# Editing a minibinder against LSm5

The site on LSm5 (U6 snRNA-associated Sm-like protein LSm5, from Amniota) posed a twofold chemical problem. It offered a strand edge, whose backbone needed hydrogen-bond partners, beside a largely oily surface bordered by a few charges. A binder had to satisfy the first while covering the second.

Target sequence: GQGLLVSSPPQLFFSIFLFLFTELVDKCIGSRIHIVMKSDKEIVGTLLGFDDFVNMVLEDVTEFEITPEGRRITKLDQILLNGNNITMLYLYMV

Starting binder, 86 residues: EIVFRYSKNRPNYEVKIKDGQIVLGVDLSNKNLTKEEFMRILAGMFLALLDLVEDLEEEAKRAKDPKEREAIEKFIELAKKYLEKQ

In the starting model, the binder's third strand paired with the target strand around L89 and L91, while its first helix lay across target F21, F50 and their neighbors. Each trial was built on the baseline, the best design up to that point. All structures and binding effects here were predicted, not measured, and may be mistaken.

## Trial 1: G25V+F38V

Binder G25, in the pairing strand, had only grazed target L89 and Y90, while F38 in the first helix had rested against target F50, V54, M56 and L89. Computed binding went down sharply. The pose shifted, V25 met target Y90, and V38 kept only target F50 and M56. Crowding at the strand and a gap beneath the helix were both plausible causes.

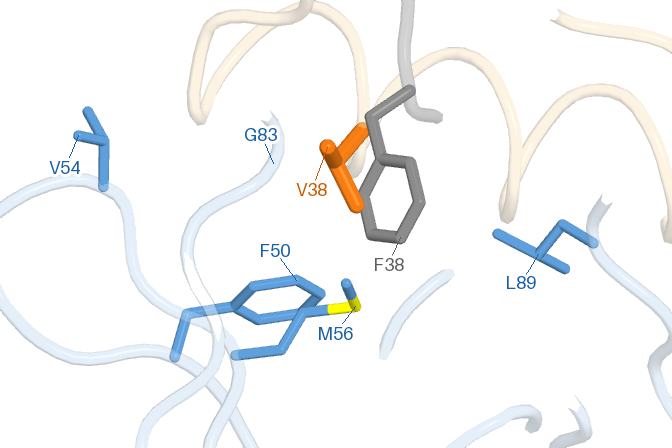
F38V near target F50, V54, M56 and L89, with the old side chain gray, the new one orange and target residues blue. Throughout, dashed lines are the polar contacts of just the one model drawn; the discussion ignores those that don't recur across predictions.

## Trial 2: L24F+K35N

Binder L24 had hydrogen-bonded to target L91, backbone to backbone, and leaned on target M93. Binder K35 had touched target F50 and formed a salt bridge with target D52. Computed binding went a long way down. F24 kept leucine's contacts, but N35 retained only an uncharged contact with D52, and binder F46 lost target K27 and M93. The bulkier ring may have displaced F46.

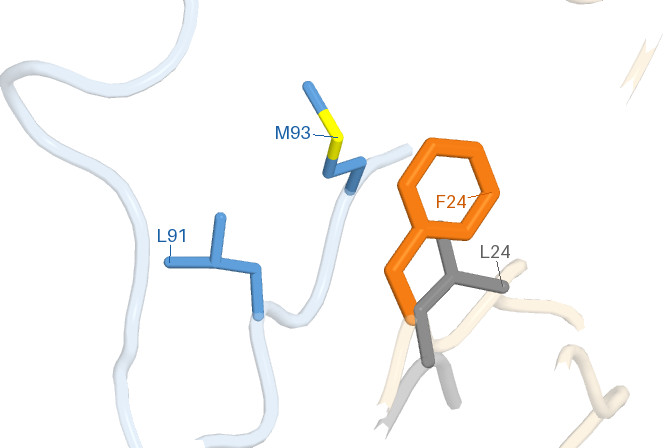
L24F beside target L91 and M93.

## Trial 3: L28N+A43Q

Binder L28, just past the strand, had nestled against target I86 and L89 and made a backbone bond to T87. Binder A43 had touched target F21. Computed binding went down. N28 kept the backbone bond and added a hydrogen bond to the I86 backbone, while Q43 reached target F17 and L24. The new bond probably could not repay the loss of leucine's hydrophobic cover.

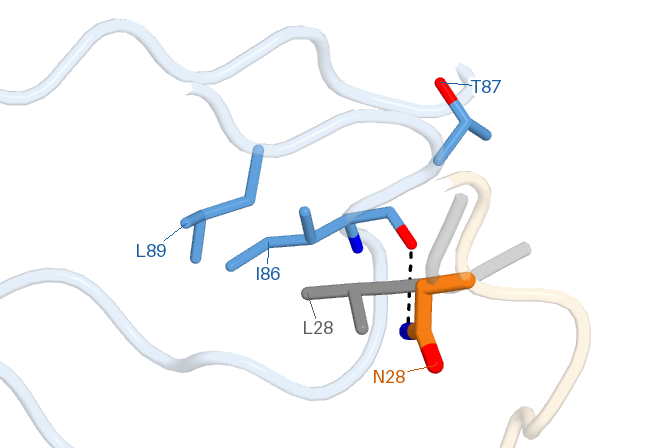
L28N with target I86, T87 and L89.

## Trial 4: L24R+A43L

The binder's L24 had lain against target L91 and M93, and its A43 against target F21. Computed binding went down steeply, and the variant could not be placed reliably on the target. Burying arginine's charge beside methionine seemed a likely cost, though the larger residue at 43 may have contributed.

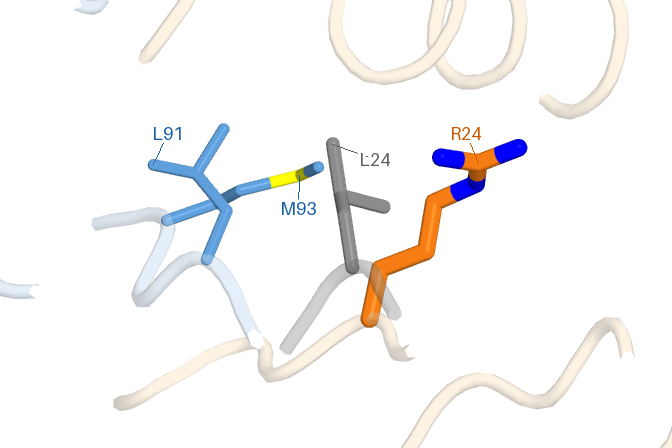
L24R near target L91 and M93.

## Trial 5: V23E+R40H

Binder V23 had sat against target Y90 and Y92, and binder R40 had just brushed target F21. With the pair, computed binding went down. E23 held only Y92, although H40 now touched F21. Glutamate favors strands less than valine does, and probably made a poorer partner for the aromatic rings.

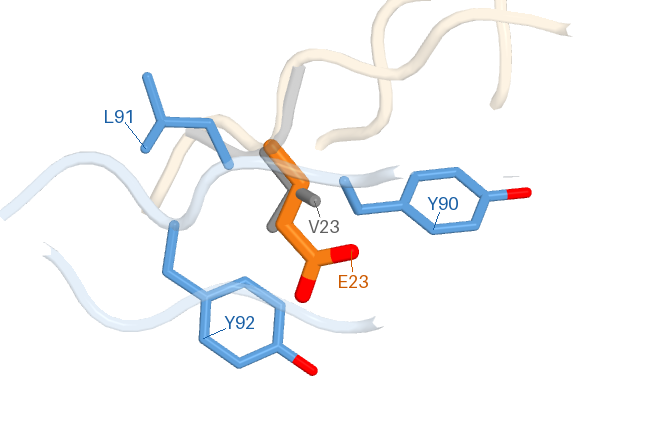
V23E alongside target Y90, L91 and Y92.

## Trial 6: L24W+G25Y

These neighbors in the binder strand had faced target L91 and M93 (L24) and, faintly, L89 and Y90 (G25). Computed binding went far down, and no dependable arrangement of the complex emerged. Adjacent large rings may have kept the backbones from coming close enough to pair.

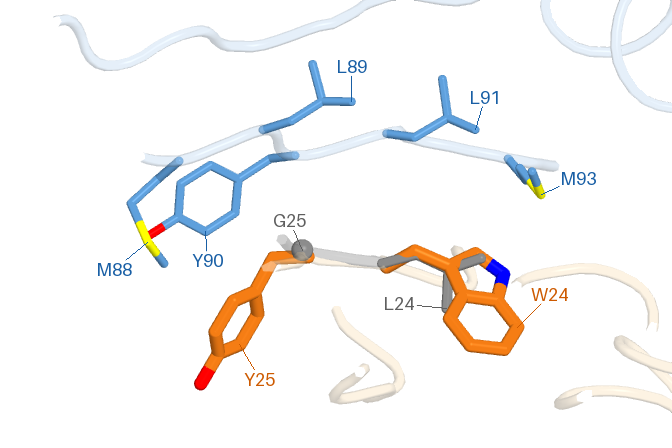
L24W+G25Y with the target stretch from M88 to M93.

## Trial 7: L42I+Y82F

Binder L42 had contacted target C28 and F50, and Y82, in the second helix, had contacted target M93. Computed binding went down despite the conservative chemistry. I42 exchanged F50 for target V25, while F82 stayed on M93. Isoleucine's branching near the backbone may have fitted the helix less well, though the missing hydroxyl could also have mattered.

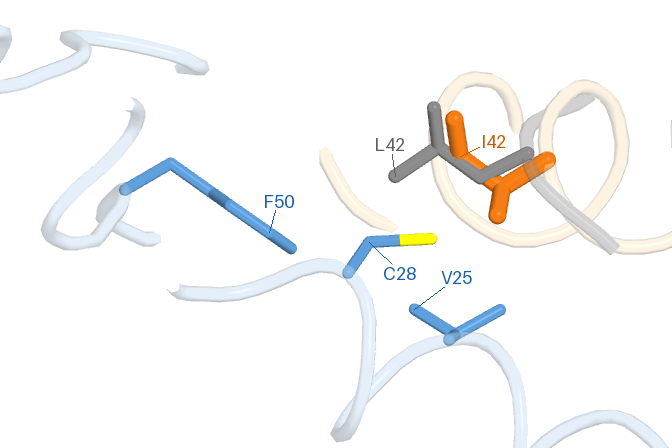
L42I among target V25, C28 and F50.

## Trial 8: K16R+L24D

Binder K16, in the second strand, had rested on target Y90, and binder L24 on target L91 and M93. Computed binding went down heavily, leaving the binder's placement uncertain. Arginine preserved lysine's charge, so suspicion fell mainly on aspartate, a poor strand former that put a charge in an oily spot.

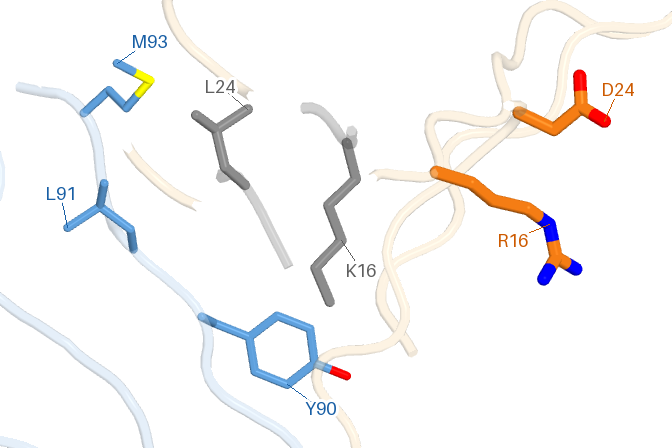
K16R+L24D near target Y90, L91 and M93, with the variant laid onto the earlier design's pose.

## Trial 9: T34S+A63T

Both binder residues lay in loops: T34 had skimmed target D52 and V54, and A63 had made no lasting contact. Computed binding stayed about level. S34 skimmed the same residues and T63 remained clear of the target, suggesting that these peripheral positions tolerated small changes.

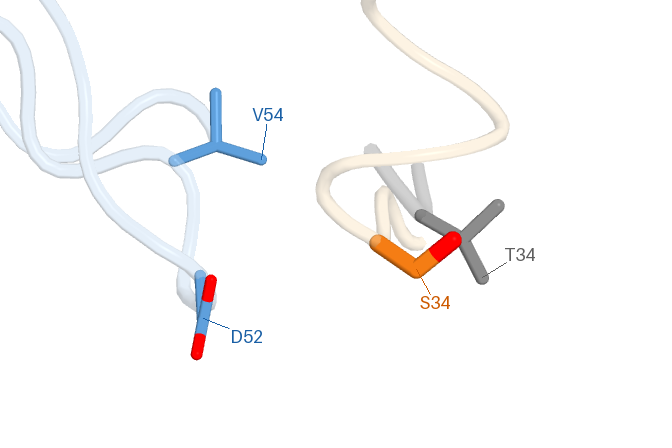
T34S near target D52 and V54.

## Trial 10: F46Q+D51Y

In the binder's first helix, F46 had touched target L24, K27 and M93, whereas D51 had lacked a regular partner. Computed binding went up, and this variant became the baseline. Q46 lay against target L24, K27 and C28, and Y51 lightly met target L12 and F13. Binder Q21, A43 and M45 also gained contacts with target V94, L24 and L91, respectively. The slimmer, flexible glutamine may have let the helix settle, but the two edits' shares could not be separated.

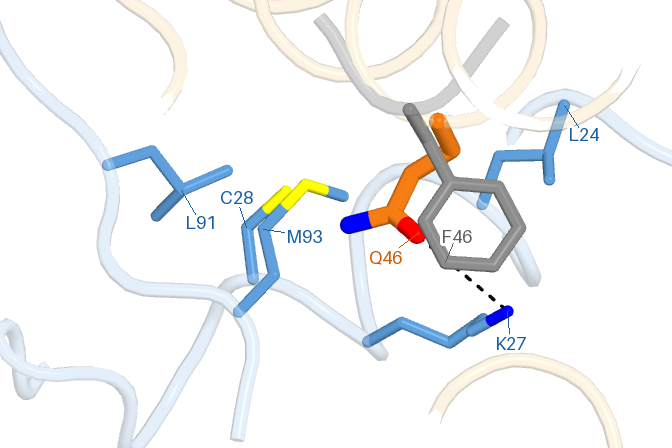
F46Q with target L24, K27, C28, L91 and M93, the old binder laid onto the new pose.

## Trial 11: G25E+K35Q

Binder G25 had sat just within reach of target M88, L89 and Y90, and binder K35 had touched target F50 and paired with D52. Computed binding went down by a wide margin, with no trustworthy model of the complex. A charged side chain where glycine had none could have disrupted strand pairing, and glutamine could not form the salt bridge.

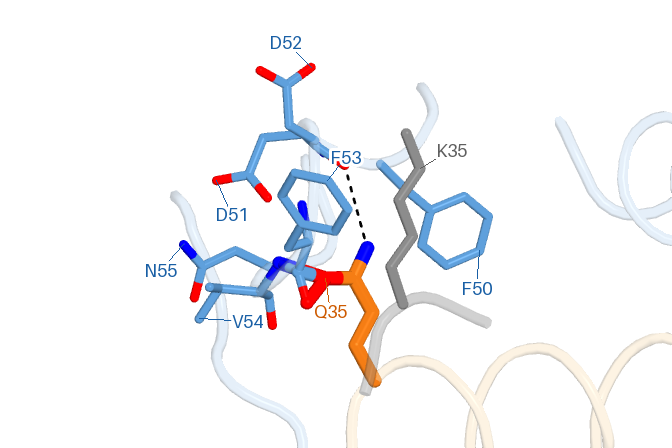
K35Q beside the target stretch from F50 to N55.

## Trial 12: I22Y+L52Y

Binder I22 had held target M93 through both a backbone hydrogen bond and side-chain contact, and binder L52 had touched target V6. Computed binding went down severely. In a shifted pose, Y22 lost the bond and only grazed target L91, Y92 and M93, while Y52 found no stable partner. Tyrosine may have pried open this end of the strand pair.

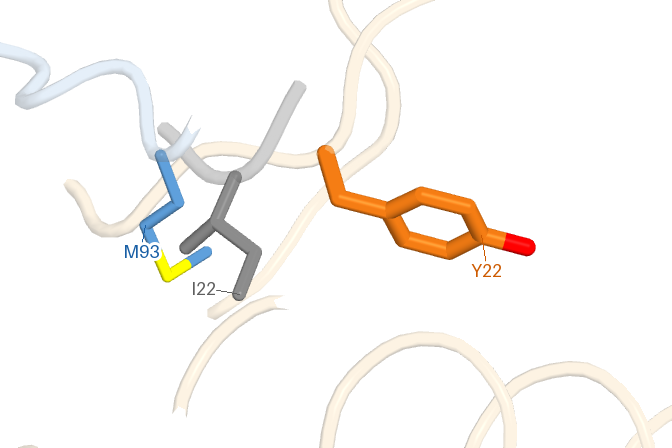
I22Y at target M93, with the old binder laid onto the new pose.

## Trial 13: D27F+L47V

Binder D27 had lain against target M88, and binder L47 against target L24. Here computed binding went down. F27 still touched M88, but V47 scarcely reached its partner. Binder L28 also lost target L89, and binder S29 lost its backbone bond to target T87. The ring may have disturbed the strand's end while the shorter valine loosened the helix contact.

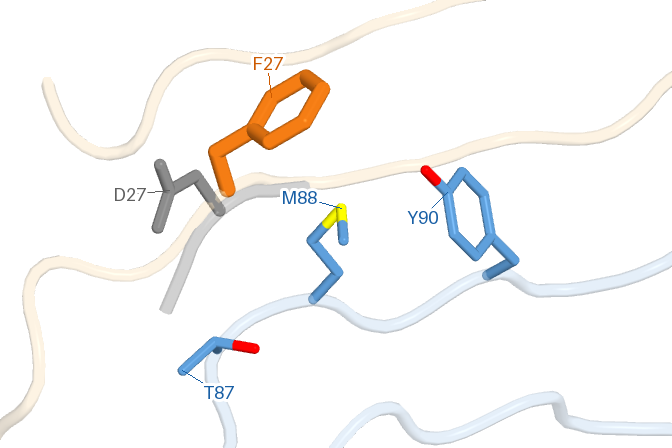
D27F near target T87, M88 and Y90.

## Trial 14: K8M+G25F

The binder's loop residue K8 had brushed target S8, and its G25 had brushed target M88, L89 and Y90. Computed binding went down markedly. M8 made no consistent contact. F25 lay on target M88 and Y90, but binder D27, K35 and F38 lost target M88, F50 and L89, respectively. As with the other replacements for G25, there seemed to be too little room for a side chain.

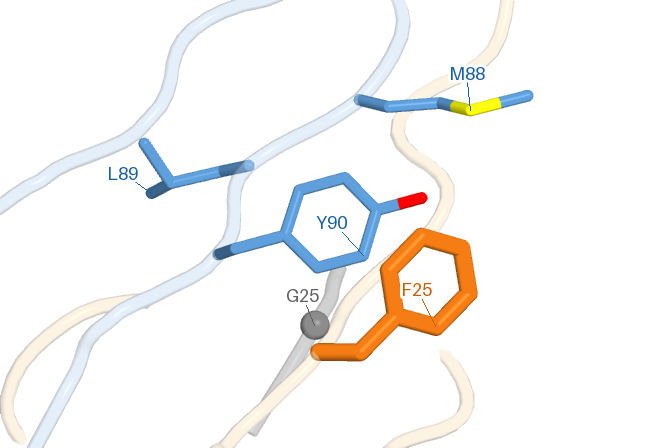
G25F with target M88, L89 and Y90.

## Trial 15: A79G+E84S

Neither A79 nor E84, both in the binder's second helix, had kept in contact with the target. Computed binding went up, and the edits joined F46Q+D51Y in the baseline. G79 and S84 also stayed off the target, so their contacts did not explain the gain. A more pliable helix end was one untested possibility.

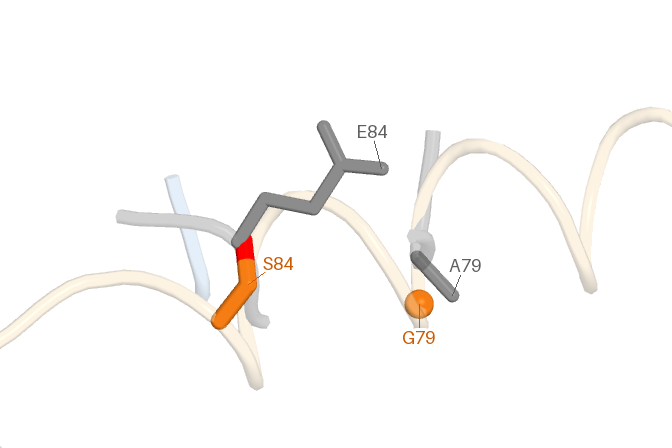
A79G+E84S, with no target residue close enough to be drawn.

## Trial 16: Q46F+K85P

Binder Q46 had contacted target L24, K27 and C28. In this baseline, binder K85 had hydrogen-bonded to target K27 and V94 and rested against V94. Computed binding went down. The restored F46 touched target L24, C28, L91 and M93, but binder A43 and L47 came off target L24, and P85 lost the lysine's contacts. Proline lacks a backbone hydrogen to donate, so the decline could not be pinned on phenylalanine alone.

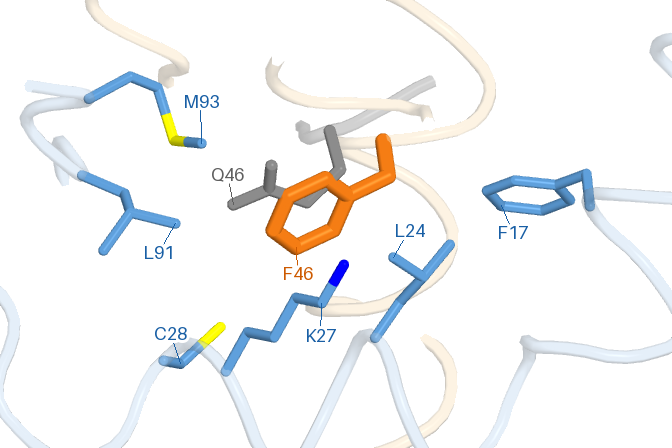
Q46F among target F17, L24, K27, C28, L91 and M93.

## Trial 17: E14V+K35Y

Binder E14 had made glancing contact with target M88 and Y90, and binder K35 had touched target F50 and formed the salt bridge with D52. Computed binding was essentially unchanged. V14 fell out of contact, while Y35 spread over target F50, D51 and D52. The ring may have made up for the lost charge pair, which suggested that the salt bridge was replaceable.

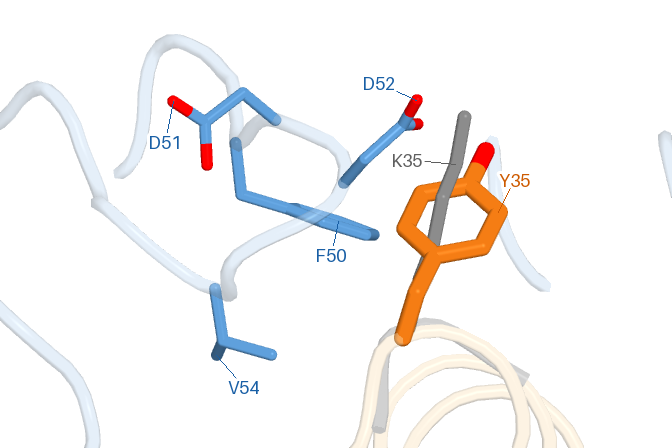
K35Y with target F50, D51, D52 and V54.

## Trial 18: L50E+Y82Q

Binder L50 had had no persistent target contact. Binder Y82 had lain against target K27, M93 and V94, with its backbone hydrogen-bonded to K27. Computed binding went down. E50 stayed off the target, and Q82 kept M93 and V94 and bonded to the V94 backbone, but both it and binder K85 lost their bonds to K27. Tyrosine may have organized this corner, although a charge at 50 could also have unsettled the binder.

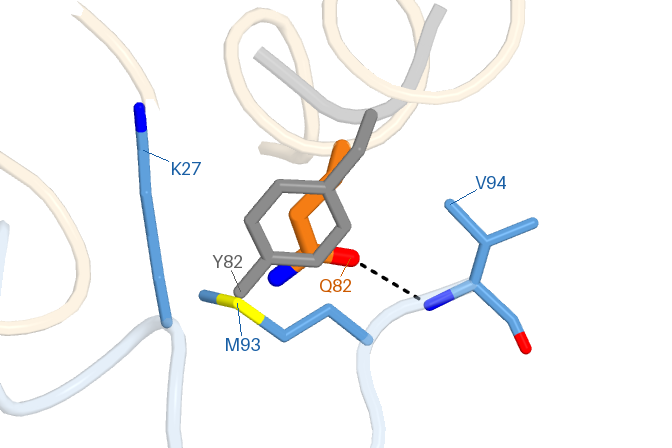
Y82Q near target K27, M93 and V94.

## The final design: F46Q+D51Y+A79G+E84S

The best design came from trial 15. Its computed binding was far above that of the starting binder, and its interface was predicted with confidence.

Final sequence: EIVFRYSKNRPNYEVKIKDGQIVLGVDLSNKNLTKEEFMRILAGMQLALLYLVEDLEEEAKRAKDPKEREAIEKFIELGKKYLSKQ

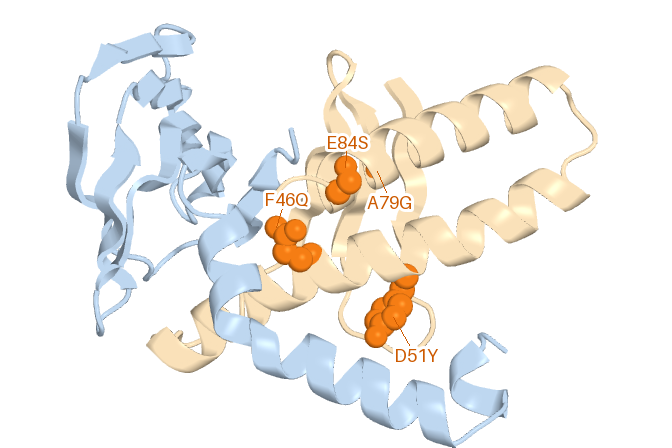
The whole final complex, with the target pale blue, the binder pale orange and side chains that differ from the start as orange spheres.

## What the predictions favored

Because edits came in pairs, each preference remained an inference. Above all, the predictions favored an intact strand pair, with binder I22, L24, V26, L28 and S29 making backbone bonds along target M93, L91, L89 and T87. They favored medium-sized aliphatic side chains at binder positions 22, 23, 24 and 28, and glycine at 25. Every variant that replaced binder L24 or G25 fared far worse, whether the newcomer was oily or charged.

In the binder's first helix, the models favored hydrophobic cover: a large ring at 38 over target F50, V54, M56 and L89, and leucines at 42 and 47, supported by M39 and M45. Position 35 accepted lysine or tyrosine, both long enough to reach target F50. Glutamine at 46, beside target K27, was favored together with tyrosine at 51. Near the binder's end, Y82 and K85 held target K27 and V94, and G79 with S84 helped for reasons the contacts did not reveal.

The predictions argued against adding bulk or charge to the pairing strand, shrinking the helix's hydrophobic side chains, and giving up oily contact for an extra hydrogen bond.